Minibinder edits against an isochorismatase-like protein

The target, an isochorismatase-like domain-containing protein from Actinomycetaceae: MANGKTALVVIDMQKAVLEASAHSGEIVANVVALVGKARAEGIPVVWVQHESEGIPRNTPGWQYVDELVPAPEEPLVPKTYADAFAKTELKGVLEGLGAKHFYLCGAMTDACIRSTLFGGVYRGYDVTLVADAHTTANRDEFGYTADQAIAVVNMMAGYTVLPEARTDVTTTASFPNRSAV

The starting design, a helical minibinder of 93 residues: GDDDDGEPARQKRIFIALHQALQEGSQAILEKVRAGELDEEEVEAEFDELYSALVQDPLFQSLSPSDQLLLDMQHQSNKEAAKIELEAAEARR

The predicted pose of the binder on its target:
């Protein structure tokens, strides 16, 4: 894996978001492992942090979970849309790193993760979803569980090919390899 | 029924109704922006009032935290879209 050609993009691992999500402890542990591996391999870590009127900047729910602490040299990108590219510095940050690919992890699977997966590939990035490092809430009112949402988005990441970019899937254990299958 | 077995269906109806009200309120603000009726401070005030009405509604308070977050995300997106439209309308003057 060529350093400076990729990044690990961590989405919204914030207290309010994970409190609302299933499997939070397991997913936090997996993202901690990914960040540790990325740092050890010289892969830049880019942190994305959602803010809104319901998760205002500088409130406890807005803060990243205690287990995940951005290093001073690691970019932190605030966002207000589900797609982490929408009206943010994320594209500029990735361009500055020389990255044409990124690994994706975080929350929520059926919201910011799904939106950023496709947001990245439609902007020409190859995107590798870390299949066991994202989660969401159960959506019984919409007829699906968190596990079903995870499975569907993982399936999508295995089959998405565009003329100039594609998605694929890996796992926390296989990271930074791009194909765990 | 009307017991615990019906709770997901009730949550869905509440979510849909609140989402619909949110979109209608946001659209009304956007139309005022397009008509040149609001400045930036007035747009902020209109959206703050809409959000305050949403979070104070007992139906909203009955939603799961995750559904509350989904509606919050939609509100924020609507507000950002209206601010973009305001800038475009002012540039056309």
């Amino acid at each position: 894996m060529a350093n400076g050609k990729t990044a690990l993009v961590v989405i919204d691992m914030q207290k309010a978001v994970l409190e609302a999500s299933a499997h939070s402890g397991e997913i936090v542990a997996n993202v901690v492992a990914l960040v540790g591996k990325a740092r050890a391999e010289g892969i830049p870590v880019v942190w994305v942090q959602h803010e809104s009127e319901g998760i205002p900047r500088n409130t406890p729910g807005w803060q990243y979970v205690d287990e995940l602490v951005p290093a001073p040299e690691e970019p932190l990108v605030p966002k207000t849309y589900a797609d982490a590219f929408a009206k943010t510095e994320l594209k500029g940050v990735l361009e500055g790193l020389g990255a044409k690919h990124f690994y994706l992890c975080g929350a929520m699977t059926d919201a910011c993760i799904r939106s950023t997966l496709f947001g990245g590939v439609y902007r020409g990035y190859d995107v590798t979803l870390v299949a066991d490092a994202h989660t969401t809430a159960n959506r019984d009112e919409f007829g699906y569980t968190a596990d079903q949402a995870i499975a569907v988005v993982n399936m999508m990441a295995g089959y998405t090919v565009l003329p100039e970019a594609r998605t694929d899937v890996t796992t926390t254990a296989s990271f930074p390899n791009r194909s765990a299958v | 029924g009307d017991d615990d077995d019906g709770e997901p269906a009730r949550q869905k109806r509440i979510f849909i109704a609140l989402h619909q009200a949110l979109q209608e309120g946001s659209q009304a603000i956007l139309e005022k922006v397009r008509a040149g009726e609001l400045d930036e401070e007035e747009v902020e005030a209109e959206f703050d009032e809409l959000y305050s009405a949403l979070v104070q509604d007992p139906l909203f308070q009955s939603l799961s935290p995750s559904d509350q977050l989904l509606l919050d995300m939609q509100h924020q997106s609507n507000k950002e879209a209206a601010k973009i439209e305001l800038e475009a309308a002012e540039a056309r003057r």

The site consisted mostly of target loops. One ran through S52, E53, G54 and I55, offering backbone hydrogen bonds and an acidic side chain. Another presented T80, Y81, A82 and K87, and a third carried R139, D140, E141 and F142, a charged stretch ending in an aromatic ring. The binder laid its fourth helix across all three, with support from helix 2 at the E53 loop and helix 1 near target E141 and F142. Every structure and binding outcome here was computed, and none was measured.

Step 1. K79E/I84V changed two positions on binder helix 4, where K79 had formed a salt bridge with target E53 and I84 had rested against target K87. Predicted affinity fell, and the starting sequence remained the working design. The variant could not be placed reliably on the target. Turning a lysine into an acid beside E53 probably replaced attraction with repulsion, though the shorter valine may also have contributed.

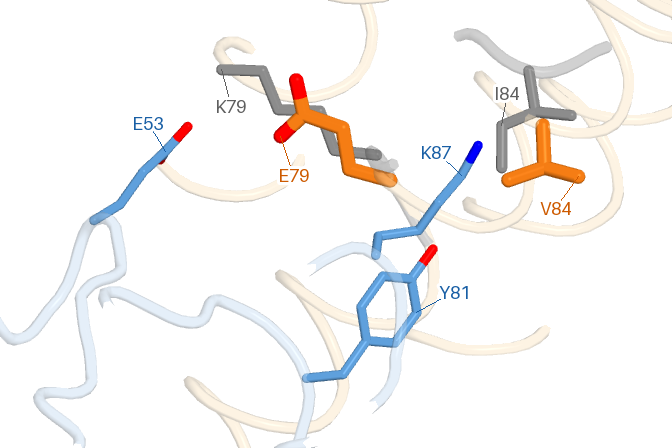
K79E/I84V near target E53, Y81 and K87, with old side chains in gray, new ones in orange and target residues in blue. Throughout, dashed lines are the polar contacts of just the one model drawn; the text goes by what most predictions agree on, which may be fewer bonds.

Step 2. P65L/S66W altered the beginning of binder helix 4. P65 had only grazed target A20, while S66 had hydrogen-bonded to target R139. The pair brought a steep fall in predicted affinity and was dropped. With no dependable model of the complex, the cause is uncertain. Proline and serine both suit the start of a helix, and larger hydrophobic replacements may have disturbed that turn or crowded the target.

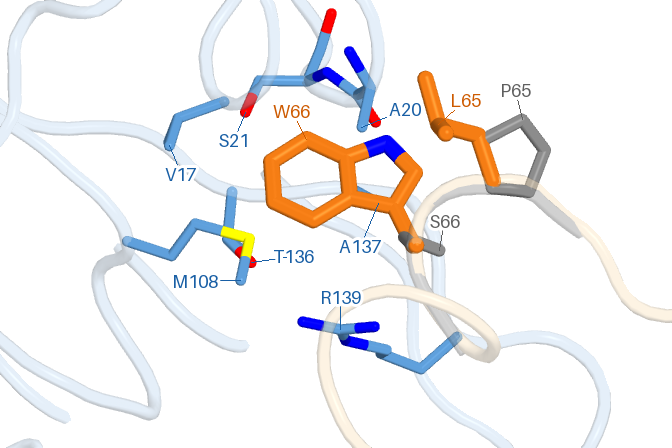
P65L/S66W laid onto the earlier pose, near target A20, A137 and R139.

Step 3. D72N/Q76H changed the middle of helix 4. Binder D72 had hydrogen-bonded to target S52 and to the backbone of G54, which it also lay against. Binder Q76 had touched target S52 and T80 and hydrogen-bonded to the E53 backbone. Predicted affinity fell sharply, so neither edit was kept. No trustworthy pose emerged. Asparagine swaps an accepting oxygen for a donor group, and histidine is stiffer than glutamine, so either could have spoiled the match to this loop.

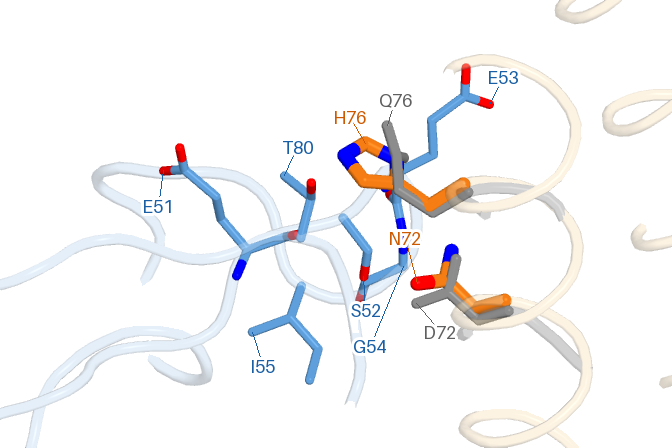
D72N/Q76H laid onto the earlier pose, beside target S52, E53, G54 and T80.

Step 4. In L70F/I84V, the edited binder residues were L70, which had leaned on target R139, and again I84, next to target K87. The result was a fall in predicted affinity, and the working design stood. The binding mode was left unresolved. A rigid ring may have fitted against the arginine less well than leucine, but I84V was shared with step 1 and never tested alone, so the loss could not be assigned.

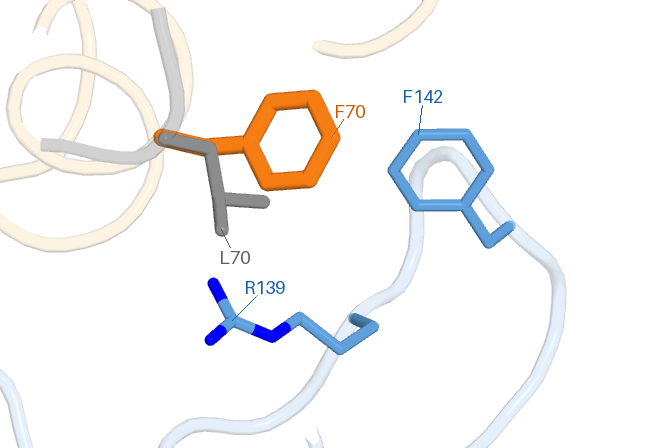
L70F beside target R139 and F142.

Step 5. Y51L was a single edit in binder helix 2, where the tyrosine had covered target E53 and G54 and hydrogen-bonded to the G54 backbone. On its own it caused a large fall in predicted affinity and was discarded. The model no longer settled on a clear placement. Glycine leaves the backbone exposed, and tyrosine probably suited it by supplying both a flat face and a hydroxyl, neither of which leucine has.

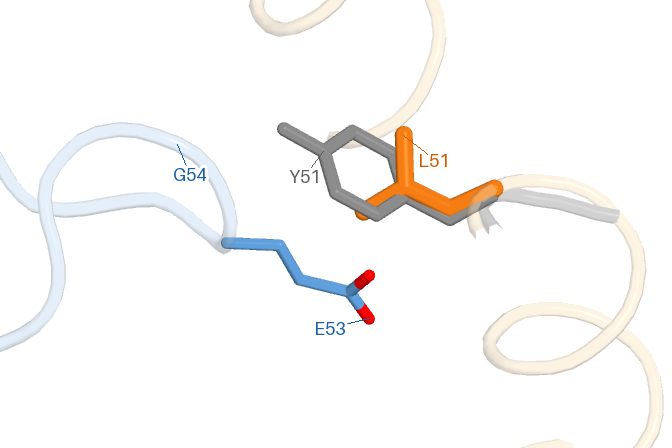
Y51L laid onto the earlier pose, beside target E53 and G54.

Step 6. S66P/L70I replaced two binder residues facing target R139, the serine that had hydrogen-bonded to it and the leucine that had lain against it. Predicted affinity fell a long way, and the pair was set aside. Its contacts could not be read with confidence. A second proline after binder P65 constrains the backbone, and isoleucine branches closer to the helix than leucine does. Either may have changed the local shape presented to the arginine.

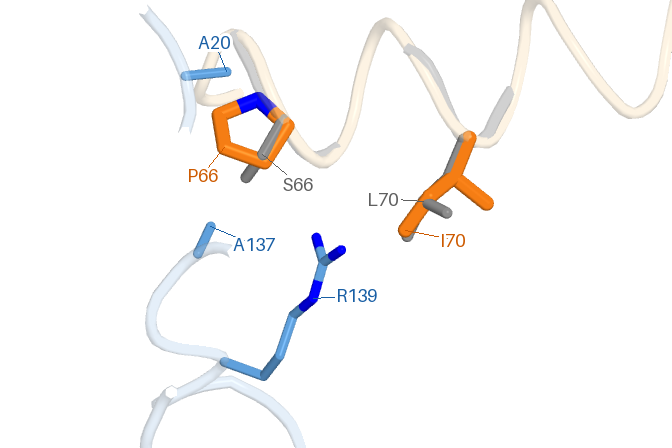
S66P/L70I laid onto the earlier pose, near target A20, A137 and R139.

Step 7. L69F enlarged a hydrophobic residue of binder helix 4 that had been in contact with target I55. A large fall in predicted affinity followed, leaving the starting sequence in place. The variant had no well-defined position on the target. Since the side chain stayed nonpolar, size and shape were the likely problem: the space beside I55 seemed to accommodate leucine but not a phenyl ring.

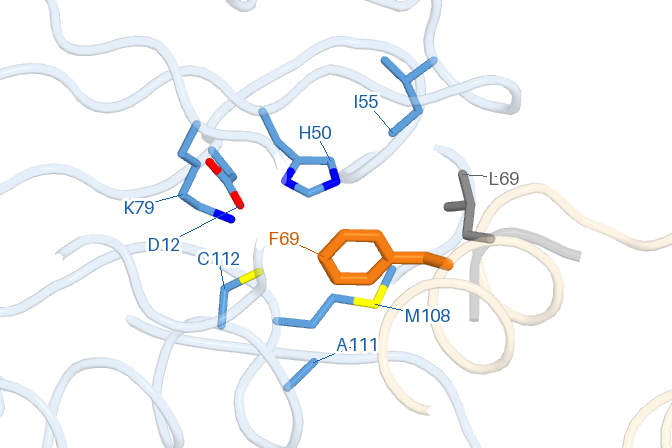
L69F among target residues including H50, I55, M108 and C112.

Step 8. K12A/E80S shortened two charged binder side chains. K12, in helix 1, had touched target E141, and E80, in helix 4, had lain against target T80 and Y81. Predicted affinity rose, and this became the working design. A12 contacted both E141 and F142, while S80 hydrogen-bonded to T80 and stayed against Y81. Elsewhere, binder M73 reached target H50 and binder S77 bonded to the T80 backbone, although binder L69 lost touch with I55. Smaller side chains may have let the helices seat differently, with serine a better polar partner for T80, but the two edits were not separated.

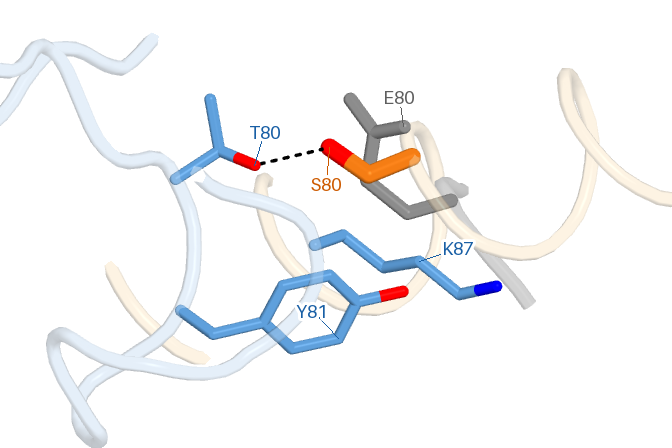
E80S beside target T80, Y81 and K87.

Step 9. I84D put an acid toward the far end of binder helix 4, in place of the isoleucine that had rested on target K87. Predicted affinity rose substantially, and the edit was carried forward. D84 kept the K87 contact and added a hydrogen bond to target Y81. Binder L69 regained I55, while binder S77 gave up its bond to the T80 backbone. This patch apparently preferred a polar acceptor to a hydrocarbon. The nearby lysine's charge may also have helped, although no salt bridge was modelled.

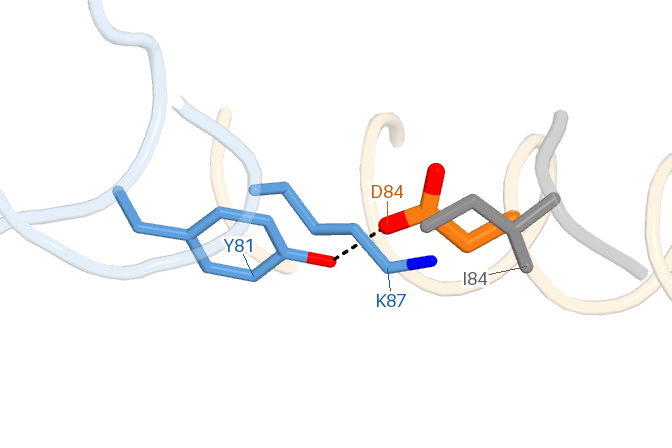
I84D beside target Y81 and K87.

Step 10. D72E/H75F edited two binder residues along the target's E53 loop. D72 had been bonded to S52 and the G54 backbone, and in the working design H75 both touched and hydrogen-bonded to E53. Here predicted affinity fell heavily, and the edits were rejected. No reliable complex was obtained. Glutamate preserves the charge but carries it farther out, possibly past its partners, while phenylalanine cannot replace histidine's hydrogen bond to an acid.

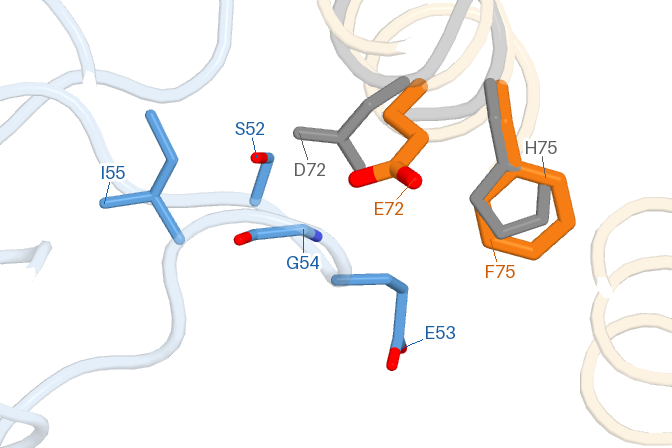
D72E/H75F along target S52, E53, G54 and I55.

Step 11. Q76S shortened the binder glutamine that had spanned target S52 and T80 and bonded to the E53 backbone. The edit lowered predicted affinity and was not retained. S76 still touched S52 and found a hydrogen bond to the T80 backbone, but the link to E53 was gone. Binder D72 also lost its close packing with target G54, and binder M73 its contact with target A111. Glutamine's reach probably helped hold the helix against both loops at once.

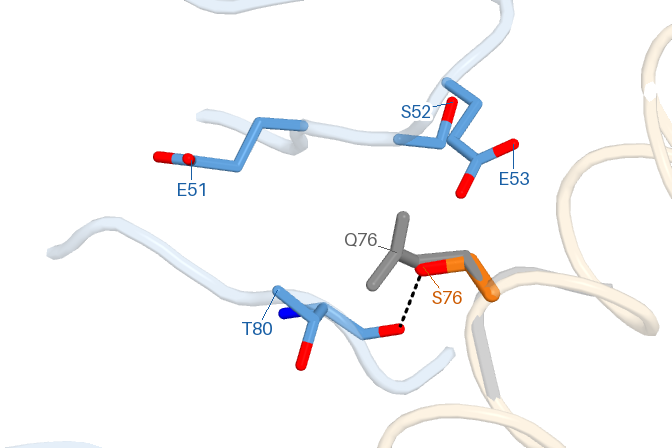
Q76S among target E51, S52, E53 and T80.

Step 12. P65L/D72S combined edits at binder P65, at the fringe of target A20, and binder D72, bonded to target S52 and G54. The fall in predicted affinity was large, and the working design was unchanged. L65 contacted target E19 and A20. S72 preserved the hydrogen bonds to S52 and the G54 backbone but no longer sat snugly on G54. Binder L69 lost target M108, and binder M73 lost target A111 and C112. Keeping the hydrogen bonds was not enough, perhaps because the hydrophobic middle of the helix had loosened, and either edit could have caused that.

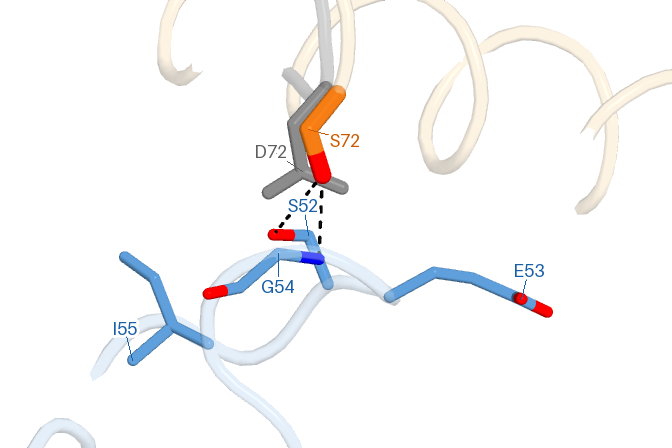
D72S beside target S52, E53, G54 and I55.

Step 13. A12G/D72E removed the binder methyl group that touched target E141 and lengthened the binder aspartate at target S52 and G54. Predicted affinity fell markedly, and both edits were left behind. The pose was too uncertain to interpret. Glycine tends to destabilize a helix, but the recurrence of D72E from step 10 also suggested that charge alone was insufficient at position 72.

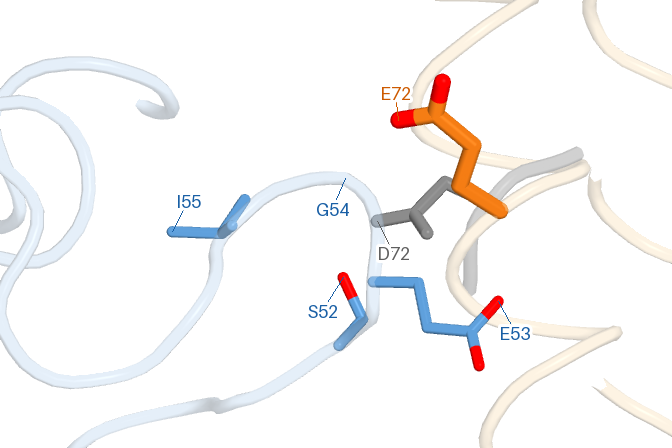
D72E beside target S52, E53, G54 and I55.

Step 14. Q11R introduced a positive charge in binder helix 1, where the glutamine had made only glancing contact with target E141. Predicted affinity was essentially unchanged, so the working design kept Q11. The arginine did form a salt bridge with target D140. At the edge of an interface, such a pair may gain little more than it costs to displace water and immobilize a long side chain.

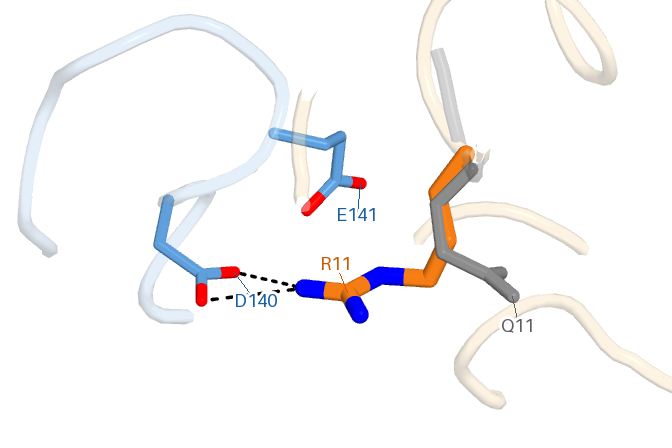
Q11R near target D140 and E141.

Step 15. A12R/D67S changed two binder residues near target E141. A12 had touched it, while D67, in helix 4, had formed a salt bridge with target R139 but sat close to E141's like charge. With this pair predicted affinity rose, and the variant became the working design. R12 lay against E141 without a salt bridge, and S67 hydrogen-bonded to it. The bridge to R139 disappeared, as did binder S66's bond to R139 and binder M73's contact with target C112. Relieving repulsion and making the surroundings of E141 more positive plausibly outweighed those losses, though neither edit could be credited alone.

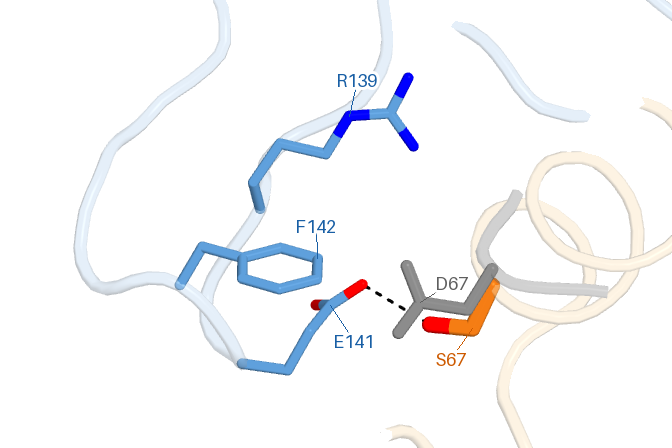
D67S near target R139, E141 and F142.

Step 16. Y51H/D72R replaced two binder residues hydrogen-bonded to the target G54 backbone. Y51 had also covered target E53, and D72 had also bonded to target S52. Predicted affinity fell steeply, and the pair was not adopted. The model gave no credible placement. Histidine falls short of tyrosine's hydroxyl, and arginine is a long donor where a short acceptor had been, so both probably fitted the loop poorly.

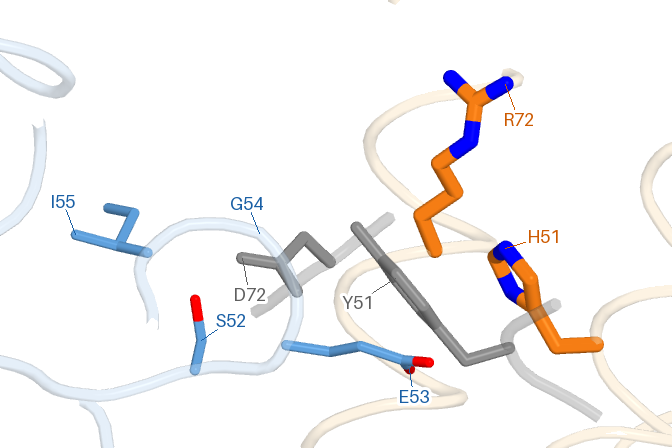
Y51H/D72R beside target S52, E53, G54 and I55.

The best design overall came from step 15 and differed from the start by K12R/D67S/E80S/I84D. Its predicted affinity was far higher than the starting design's, and its interface was modelled with confidence.

The final sequence: GDDDDGEPARQRRIFIALHQALQEGSQAILEKVRAGELDEEEVEAEFDELYSALVQDPLFQSLSPSSQLLLDMQHQSNKSAAKDELEAAEARR

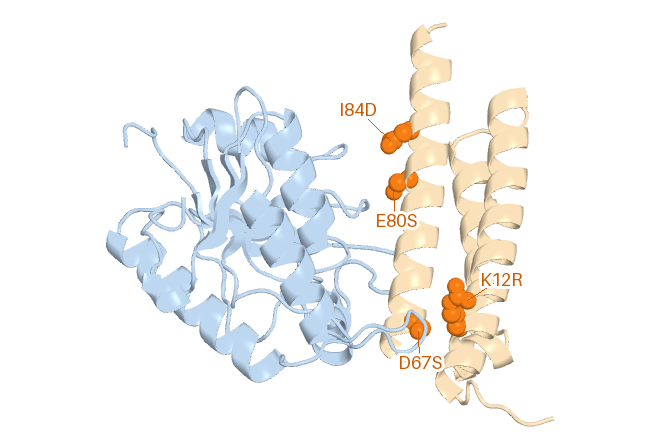
The final complex, with the target in pale blue, the binder in pale orange and the side chains that differ from the start as orange spheres.

The predictions favored preserving a precise polar fit to the target's S52–G54 loop: tyrosine at binder position 51, a long amide at 76 and a short acid at 72, with H75 and K79 facing target E53. Single edits supported Y51 and Q76. The case for D72 was less direct, since every variant there lost predicted affinity but also carried another edit. In the hydrophobic middle, the predictions favored leucine over phenylalanine at binder position 69, against target I55 and M108. Binder M73 on target A111, L70 on R139 and F15 on F142 completed the packing, without being tested individually.

The predicted gains came on either side of this center. Target T80, Y81 and K87 favored short polar partners, most clearly aspartate at binder position 84, with serine at 80 supported as part of a pair. Target E141 favored a neutral hydrogen-bond donor at binder position 67 together with arginine at 12. The predictions argued against acids beside target E53 or E141, extra bulk at binder position 69 and remodelling the start of helix 4, although only the bulk was tested in isolation. They gave no reward for adding a peripheral salt bridge to target D140.